Fitting a minibinder to a helical surface of a Rap1a immunity protein

The site poses a problem of mixed chemistry. Its helices present methionines, alanines, threonines and branched hydrocarbon side chains alongside arginines and a glutamate, so a binder must cover nonpolar surface while accommodating hydroxyls and charges. The target is a Rap1a immunity protein domain-containing protein from an unclassified Brevundimonas, possibly a single domain of it. All structures and binding effects described here are computed, and none has been measured.

Target sequence: MSLIAAFAAGLALSASPSPQTDALSDLKPADRADLQCMTLLTAMVGAEQNETTRLTLTSGITYYLGRLQGRTPDVKWVDRLMAYARTEPTAALEANRTRCAGEMQEMGRVMTAAASGG

Starting binder, 66 residues: SDRVRSLKREAKRLLDEVDPGDRPARSTLKAAISTAEEFEDSDLPVDRGFAIFAAEYAIAVAKARQ

This is the structural model for those sequences.
Amino acid sequence: MSLIAAFAAGLALSASPSPQTDALSDLKPADRADLQCMTLLTAMVGAEQNETTRLTLTSGITYYLGRLQGRTPDVKWVDRLMAYARTEPTAALEANRTRCAGEMQEMGRVMTAAASGG
Amino acid sequence: SDRVRSLKREAKRLLDEVDPGDRPARSTLKAAISTAEEFEDSDLPVDRGFAIFAAEYAIAVAKARQ
């Protein structure tokens, strides 16, 4: 009898709120990852004062939009970005910074190497 | 946002300069201006970033078509 009561109380803890990516649970993992980067870069453009840096960040936005449109062309990605940005805490968005920067560096390596005289 | 307002002013200036018959350039500039007016007072960086992106795109397209 008392064990059943303890289990009933424990069932109130079985709700499994997803991580901050739950609003994106309908997306393929690759699309979710790319949308997170596109959103982060858009926020960074909105905060960046340096024109050359802002232009580079803008190029990153088009890079991720191109990946998303090419993989999953039937989604209105800019609409999803704007909706996602309203639900995502700033800290959760910032958690993607290292991965997104690494992806941009890797996919733009030729351009970056040429700019550094390589 | 000073950046969004500055780009909005540039887009409005170009709208007065482009050929009145260049509907694609004018339509793109008008959309960017509308976006800037919607978001120029927003505290959300994504809103400002989107407005900046749209305005820079519209300005570049208008200049390239001249």
């Amino acid at each position: 009898m008392s064990l059943i009561a303890a289990f009933a109380a424990g069932l109130a803890l079985s709700a499994s709120p997803s991580p901050q990516t739950d609003a994106l649970s309908d997306l393929k993992p690759a699309d979710r990852a790319d949308l997170q980067c596109m959103t982060l870069l858009t926020a960074m453009v909105g905060a960046e004062q340096n024109e050359t840096t802002r232009l580079t960040l803008t190029s990153g936005i088009t890079y991720y939009l191109g990946r998303l449109q090419g993989r999953t062309p039937d989604v209105k990605w800019v609409d999803r970005l704007m909706a996602y940005a309203r639900t995502e805490p700033t800290a959760a968005l910032e958690a993607n910074r290292t991965r997104c920067a690494g992806e941009m560096q890797e996919m733009g390596r030729v351009m970056t190497a040429a700019a550094s005289g390589g | 946002s000073d950046r969004v307002r500055s780009l909005k002013r540039e887009a409005k200036r170009l709208l007065d300069e482009v050929d009145p018959g260049d509907r694609p350039a004018r339509s793109t500039l008008k959309a960017a201006i509308s976006t800037a007016e919607e978001f120029e007072d927003s505290d959300l960086p994504v809103d400002r970033g989107f407005a900046i992106f749209a305005a820079e795109y519209a300005i570049a397209v208008a200049k390239a078509r001249q």

The binder meets the target mainly through its third helix. Each trial modifies the template, the best design so far, and is compared with it. The template changes only where stated.

1. Tyrosine in place of Phe39, with methionine in place of Val46, scores far below the template. On helix 3, methionine keeps valine's contacts with target Thr42, Ala43 and Ala85 and adds Thr39 and Leu81. However, the tyrosine on helix 2 only grazes target Met82, and binder Asp47 loses its salt bridge to target Arg86. These losses may outweigh the added packing.

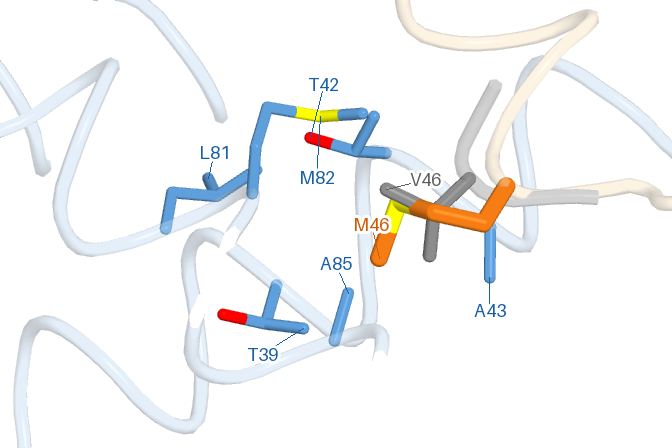
Methionine in place of Val46 near target Thr42, Ala43 and Ala85, with the old side chain gray, the new one orange and target residues blue. These views use one predicted model apiece and draw its polar contacts as dashes; the discussion ignores those that don't recur across predictions.

2. Glutamine in place of Arg3 and tyrosine in place of Val46 are computed to be strongly unfavorable. On helix 1, position 3 loses its hydrogen bond to the backbone of target Gln49. The tyrosine leaves target Thr42 and reaches Thr39, Thr90 and Leu93, perhaps because a ring fits poorly in valine's space.

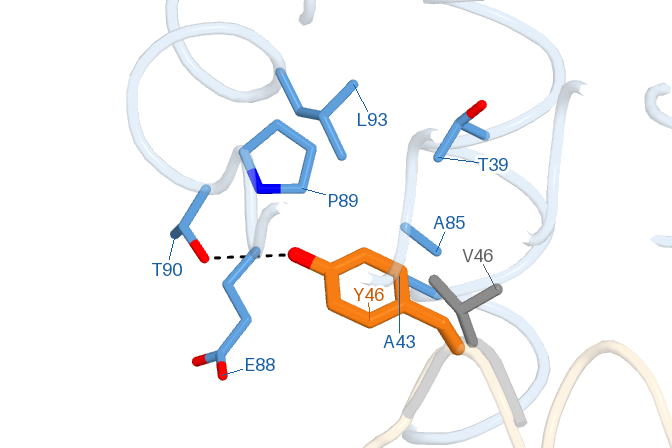
Tyrosine in place of Val46, with target Thr39, Ala43, Thr90 and Leu93.

3. With methionine in place of Arg48 and isoleucine in place of Phe53, the design scores below the template. Methionine cannot reproduce arginine's hydrogen bond to the backbone of target Gly46. Isoleucine touches target Val45 but gives up the ring's packing against Thr58, Ile61 and Thr62. Either loss could matter.

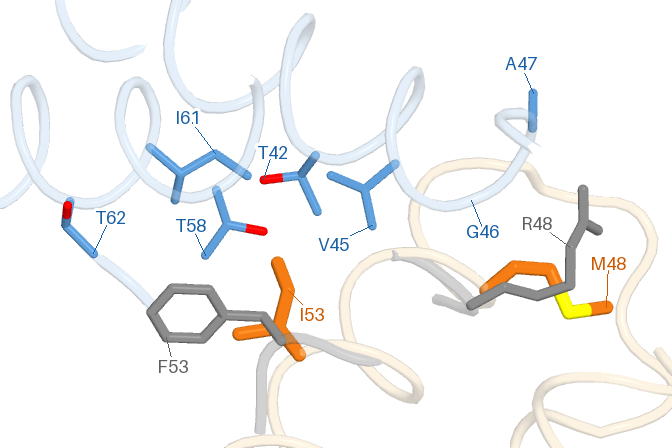
Isoleucine in place of Phe53 and methionine in place of Arg48, with target Val45, Gly46, Thr58 and Ile61.

4. Tyrosine in place of Phe39, together with arginine in place of Phe50, leaves the score about level. Both positions still contact target Met82, and position 50 retains Val78. Arginine's hydrocarbon stem can plausibly stand in for part of a ring.

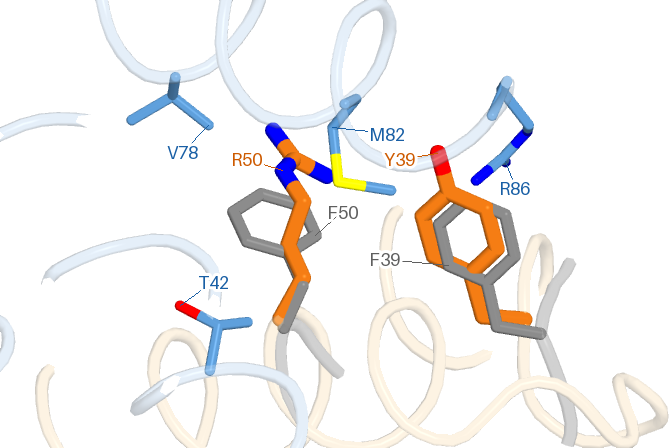
Arginine in place of Phe50 and tyrosine in place of Phe39, with target Val78 and Met82.

5. Alanine in place of Phe39 and methionine in place of Arg48 are computed to be unfavorable. Alanine is too short to reach target Met82, and the hydrogen bond to target Gly46 again disappears. The two effects cannot be separated.

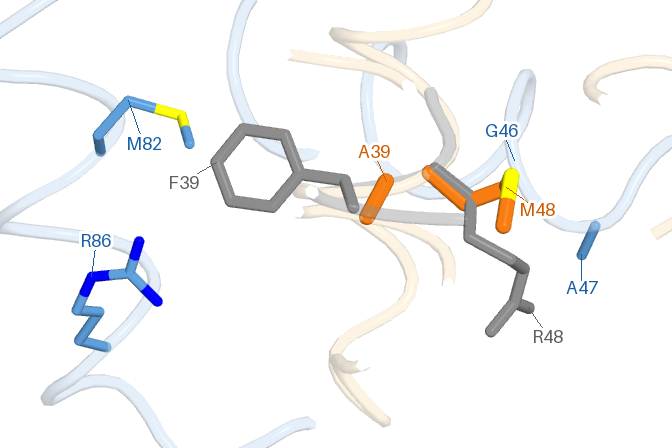
Methionine in place of Arg48 and alanine in place of Phe39, with target Gly46 and Met82.

6. A variant with glycine in place of Arg3, glutamate in place of Arg48 and tyrosine in place of Phe53 scores below the template. Tyrosine gains a hydrogen bond to target Thr62, but glycine makes no lasting contact and glutamate merely brushes target Gly46. Losing both arginines' backbone hydrogen bonds may cost more than the hydroxyl returns.

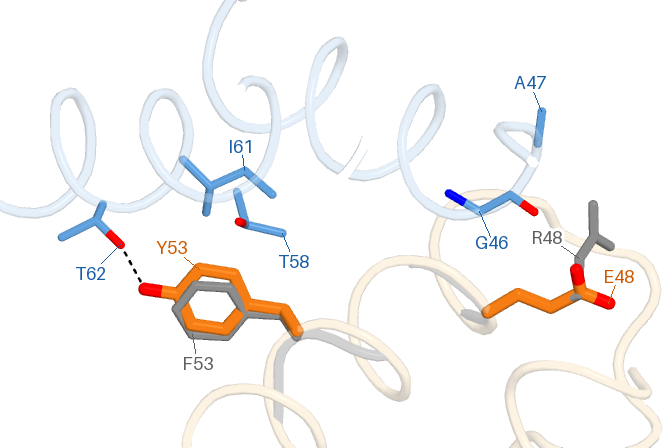
Tyrosine in place of Phe53 and glutamate in place of Arg48, with target Gly46, Thr58 and Thr62.

7. Leucine in place of Val46, with tyrosines in place of Gly49 and Phe50, scores far below the template. No reliable binding arrangement is predicted. Binder Gly49 lies close to target Thr42, Val45 and Gly46, so a ring there may hold the helices apart.

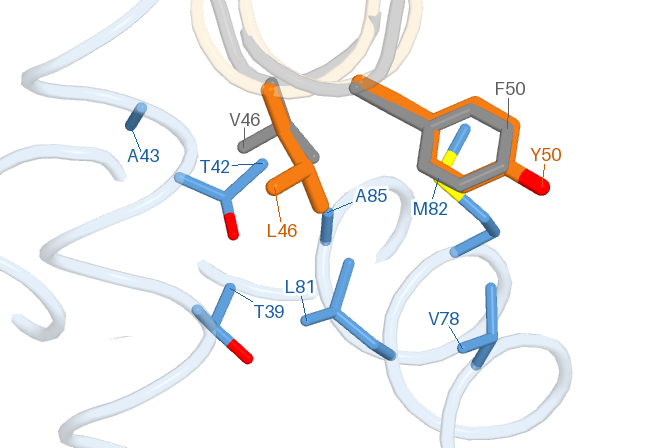
Leucine in place of Val46 and tyrosine in place of Phe50, overlaid on the template's pose beside target Thr42, Val78 and Met82.

8. Asparagine in place of Phe39, serine in place of Asp47 and glutamine in place of Arg48 prove highly unfavorable in the calculation. The binder's placement becomes uncertain. The original residues engage target Met82, Arg86 and Gly46 respectively, and changing all three probably removes too much support.

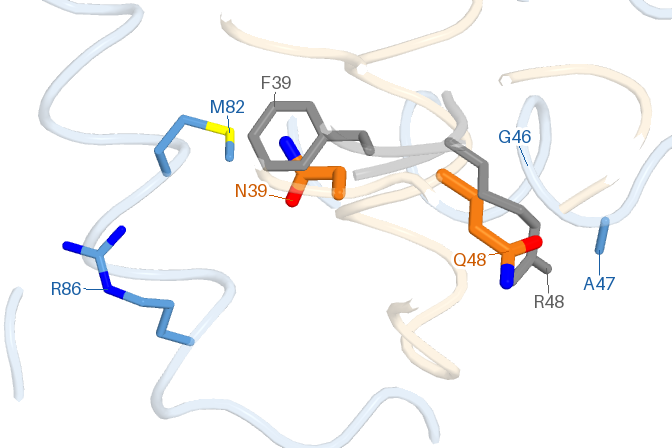
Glutamine in place of Arg48 and asparagine in place of Phe39, with target Gly46, Met82 and Arg86.

9. Phenylalanines in place of Pro45 and Gly49 put the score far below the template's. The model again finds no dependable docking position. Proline had rested against target Ala43, and a second ring tried at position 49 renews the suspicion of crowding.

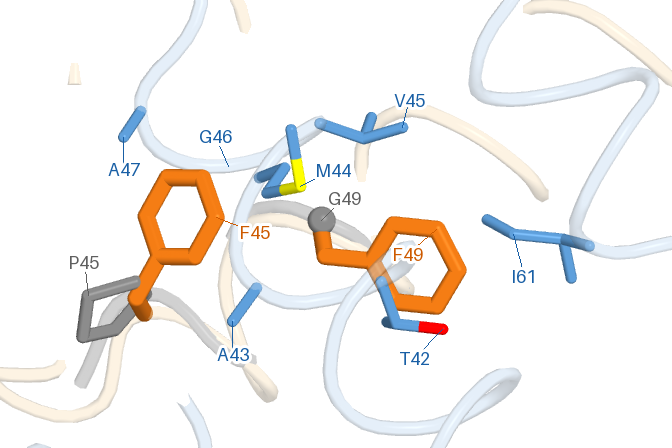
Phenylalanines in place of Gly49 and Pro45, overlaid on the template's pose beside target Thr42, Ala43 and Gly46.

10. Methionine in place of Val46, serine in place of Gly49 and leucine in place of Ile52 make little difference to the score. Serine fits against target Thr42 and hydrogen-bonds to the Gly46 backbone, while binder Arg48 loses its bond there. Leucine packs more loosely, but binder Tyr57 gains contact with target Thr58 and Thr62. Methionine keeps valine's partners. Both substitutions of trial 1 have now been tolerated in other company, so that result seems to depend on context.

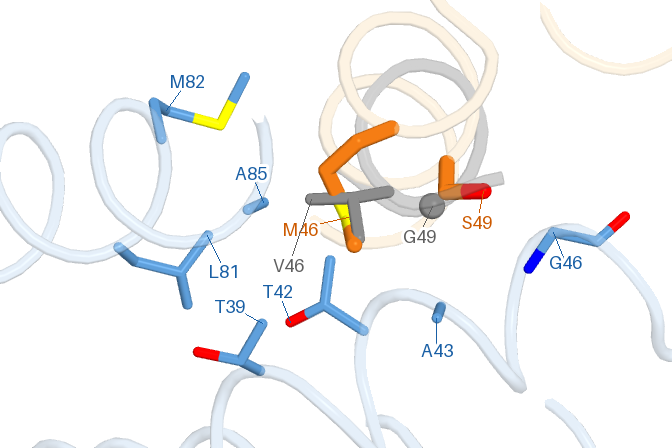
Methionine in place of Val46 and serine in place of Gly49, with target Thr42, Ala43, Gly46 and Ala85.

11. The combination of arginine in place of Pro45, threonine in place of Val46 and asparagine in place of Arg48 scores below the template. The first two preserve their positions' contacts, whereas the short asparagine loses the hydrogen bond to target Gly46. That loss is a possible cause, as is threonine's added polarity.

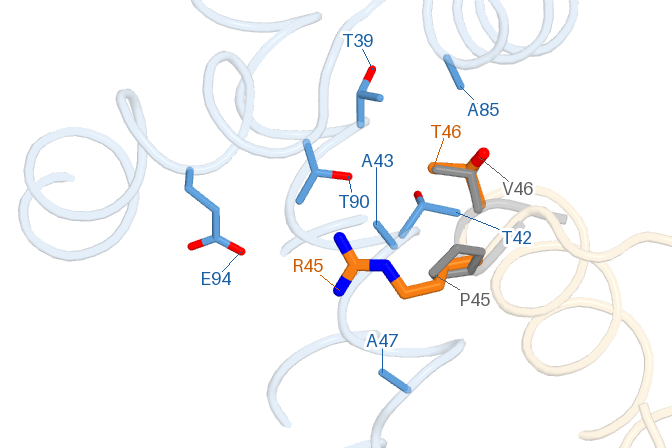
Threonine in place of Val46 and arginine in place of Pro45, with target Thr42, Ala43 and Ala85.

12. With asparagine in place of Pro45 and glutamate in place of Asp47, the score is essentially unchanged. Asparagine still lies against target Ala43. Glutamate preserves the salt bridge to target Arg86 and also touches Met82, suggesting that either acid serves.

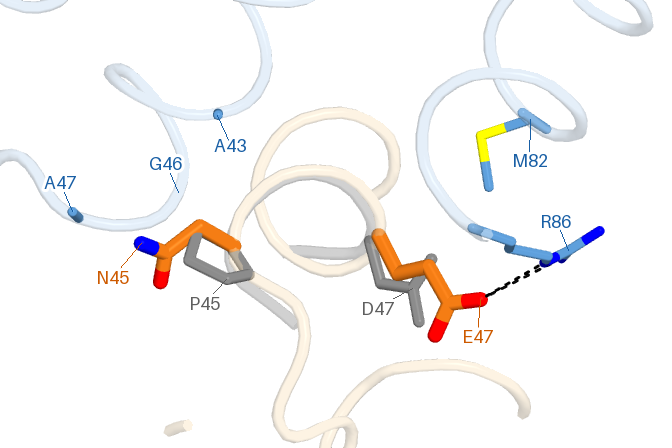
Asparagine in place of Pro45 and glutamate in place of Asp47, with target Ala43, Met82 and Arg86.

13. Lysine in place of Arg3 and tryptophan in place of Phe53 score above the template. The larger indole keeps target Thr58 and Ile61, extends to Met38, Leu65 and Val78, and hydrogen-bonds to Thr62, suiting a nonpolar patch that includes a hydroxyl. Lysine exchanges the Gln49 hydrogen bond for a salt bridge with target Glu51, while binder Glu56 loses its salt bridge to target Arg54. Either substitution may supply the gain, and both enter the template.

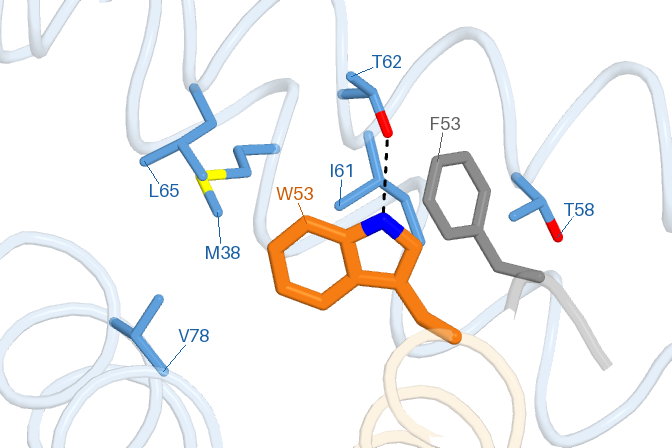
Tryptophan in place of Phe53, with target Met38, Ile61, Thr62, Leu65 and Val78.

14. Tryptophan in place of Ser27 and isoleucine in place of Glu38 are computed to be very unfavorable. The predicted complex loses a well-defined arrangement. Neither helix 2 position steadily touches the target in the template, so the contacts offer no explanation.

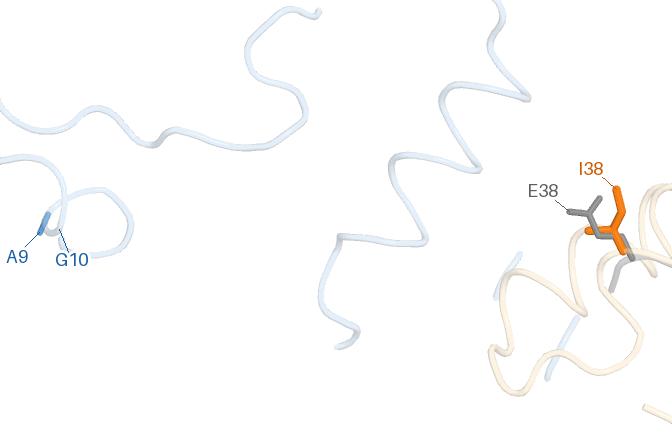
Isoleucine in place of Glu38, with target Ala9 and Gly10.

15. Proline in place of Gly49, with glutamine in place of Phe50, scores far below the template. No trustworthy pose emerges. Proline lacks a backbone NH and may distort helix 3, while glutamine is a polar replacement for a ring lying against target Val78 and Met82.

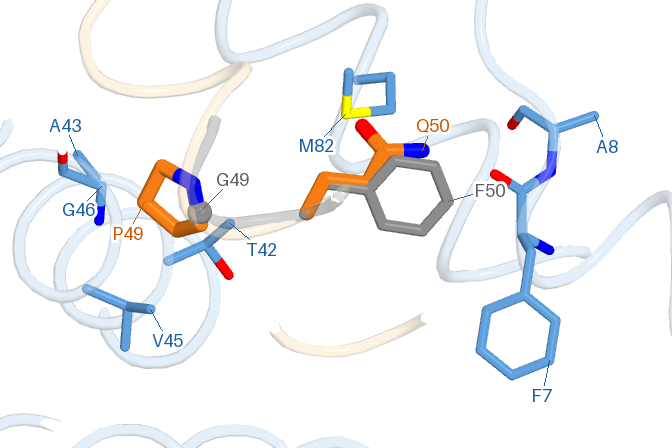
Glutamine in place of Phe50 and proline in place of Gly49, overlaid on the template's pose beside target Thr42, Gly46 and Met82.

16. Aspartate in place of Pro45, leucine in place of Phe50 and tyrosine in place of Glu56 are together computed to be favorable. Glu56 had sat near the like charge of target Glu51. Tyrosine hydrogen-bonds to that residue instead and packs against Arg54, Leu55 and Thr58. Leucine keeps target Met82 and trades Val78 for Thr42 and Leu81, although binder Val46 loses Thr42. Aspartate adds contact with target Ala47. Relieved repulsion and broader packing are plausible causes, though no substitution is isolated. All three are carried forward.

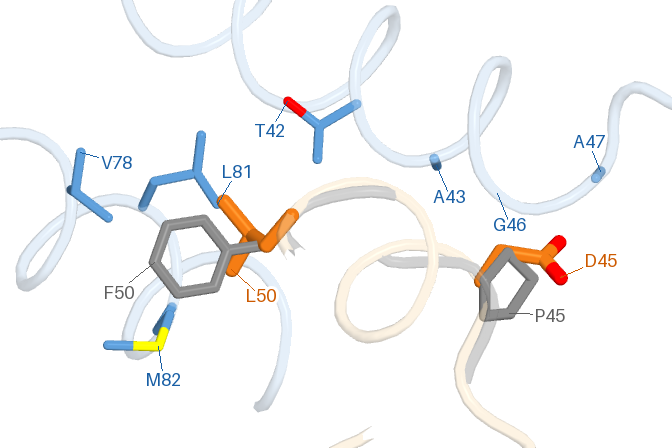
Leucine in place of Phe50 and aspartate in place of Pro45, with target Thr42, Ala47, Leu81 and Met82.

17. Glutamine in place of Leu50 and leucine in place of Ile52 score below the template. Glutamine retains only target Met82, and leucine keeps target Val45 but loses Arg54. Binder Leu44 also leaves target Arg86, although Val46 regains Thr42. Since leucine at 52 was tolerated in trial 10, the thinner packing at 50 is the likelier cause.

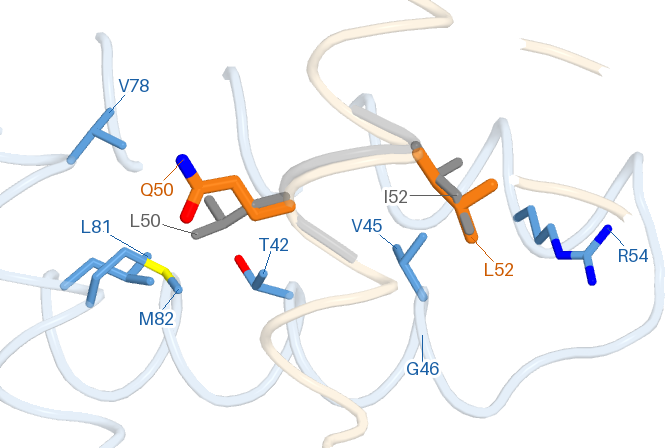
Glutamine in place of Leu50 and leucine in place of Ile52, with target Thr42, Arg54, Leu81 and Met82.

The best design is that of trial 16, carrying Lys3, Asp45, Leu50, Trp53 and Tyr56. It scores far above the starting binder, and its interface is predicted with confidence.

Final binder: SDKVRSLKREAKRLLDEVDPGDRPARSTLKAAISTAEEFEDSDLDVDRGLAIWAAYYAIAVAKARQ

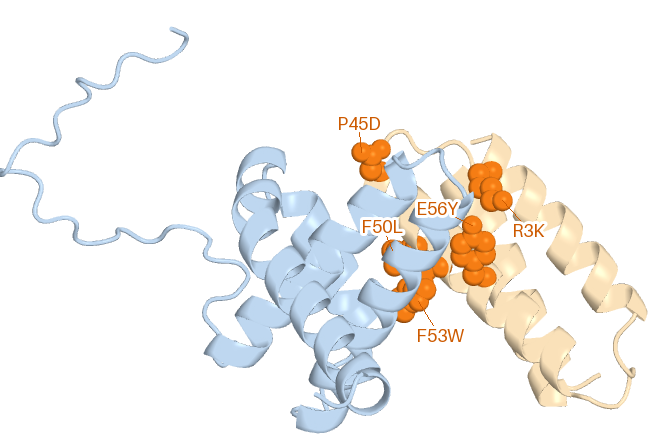
The final complex, with the target pale blue, the binder pale orange and side chains that differ from the start as orange spheres.

The predictions favor an interface carried by helix 3. Tryptophan at 53 covers the nonpolar patch around target Ile61 and bonds to Thr62, while tyrosine at 56 lies along Arg54 and Leu55 and bonds to Glu51. Leucine at 50 and an aromatic residue at 39 cover target Met82, with Val46 and Ile52 supplying flanking packing. The favored polar partners are lysine at 3 for target Glu51, an acid at 47 for Arg86, and arginine at 48 for the Gly46 backbone. Position 45 accepts small polar residues, and position 49 appears to need glycine or serine.

The models argue against rings or proline at 49, tyrosine at 46, glutamine at 50, isoleucine at 53 and replacement of Arg48. Each of these preferences is inferred from substitutions made in combination.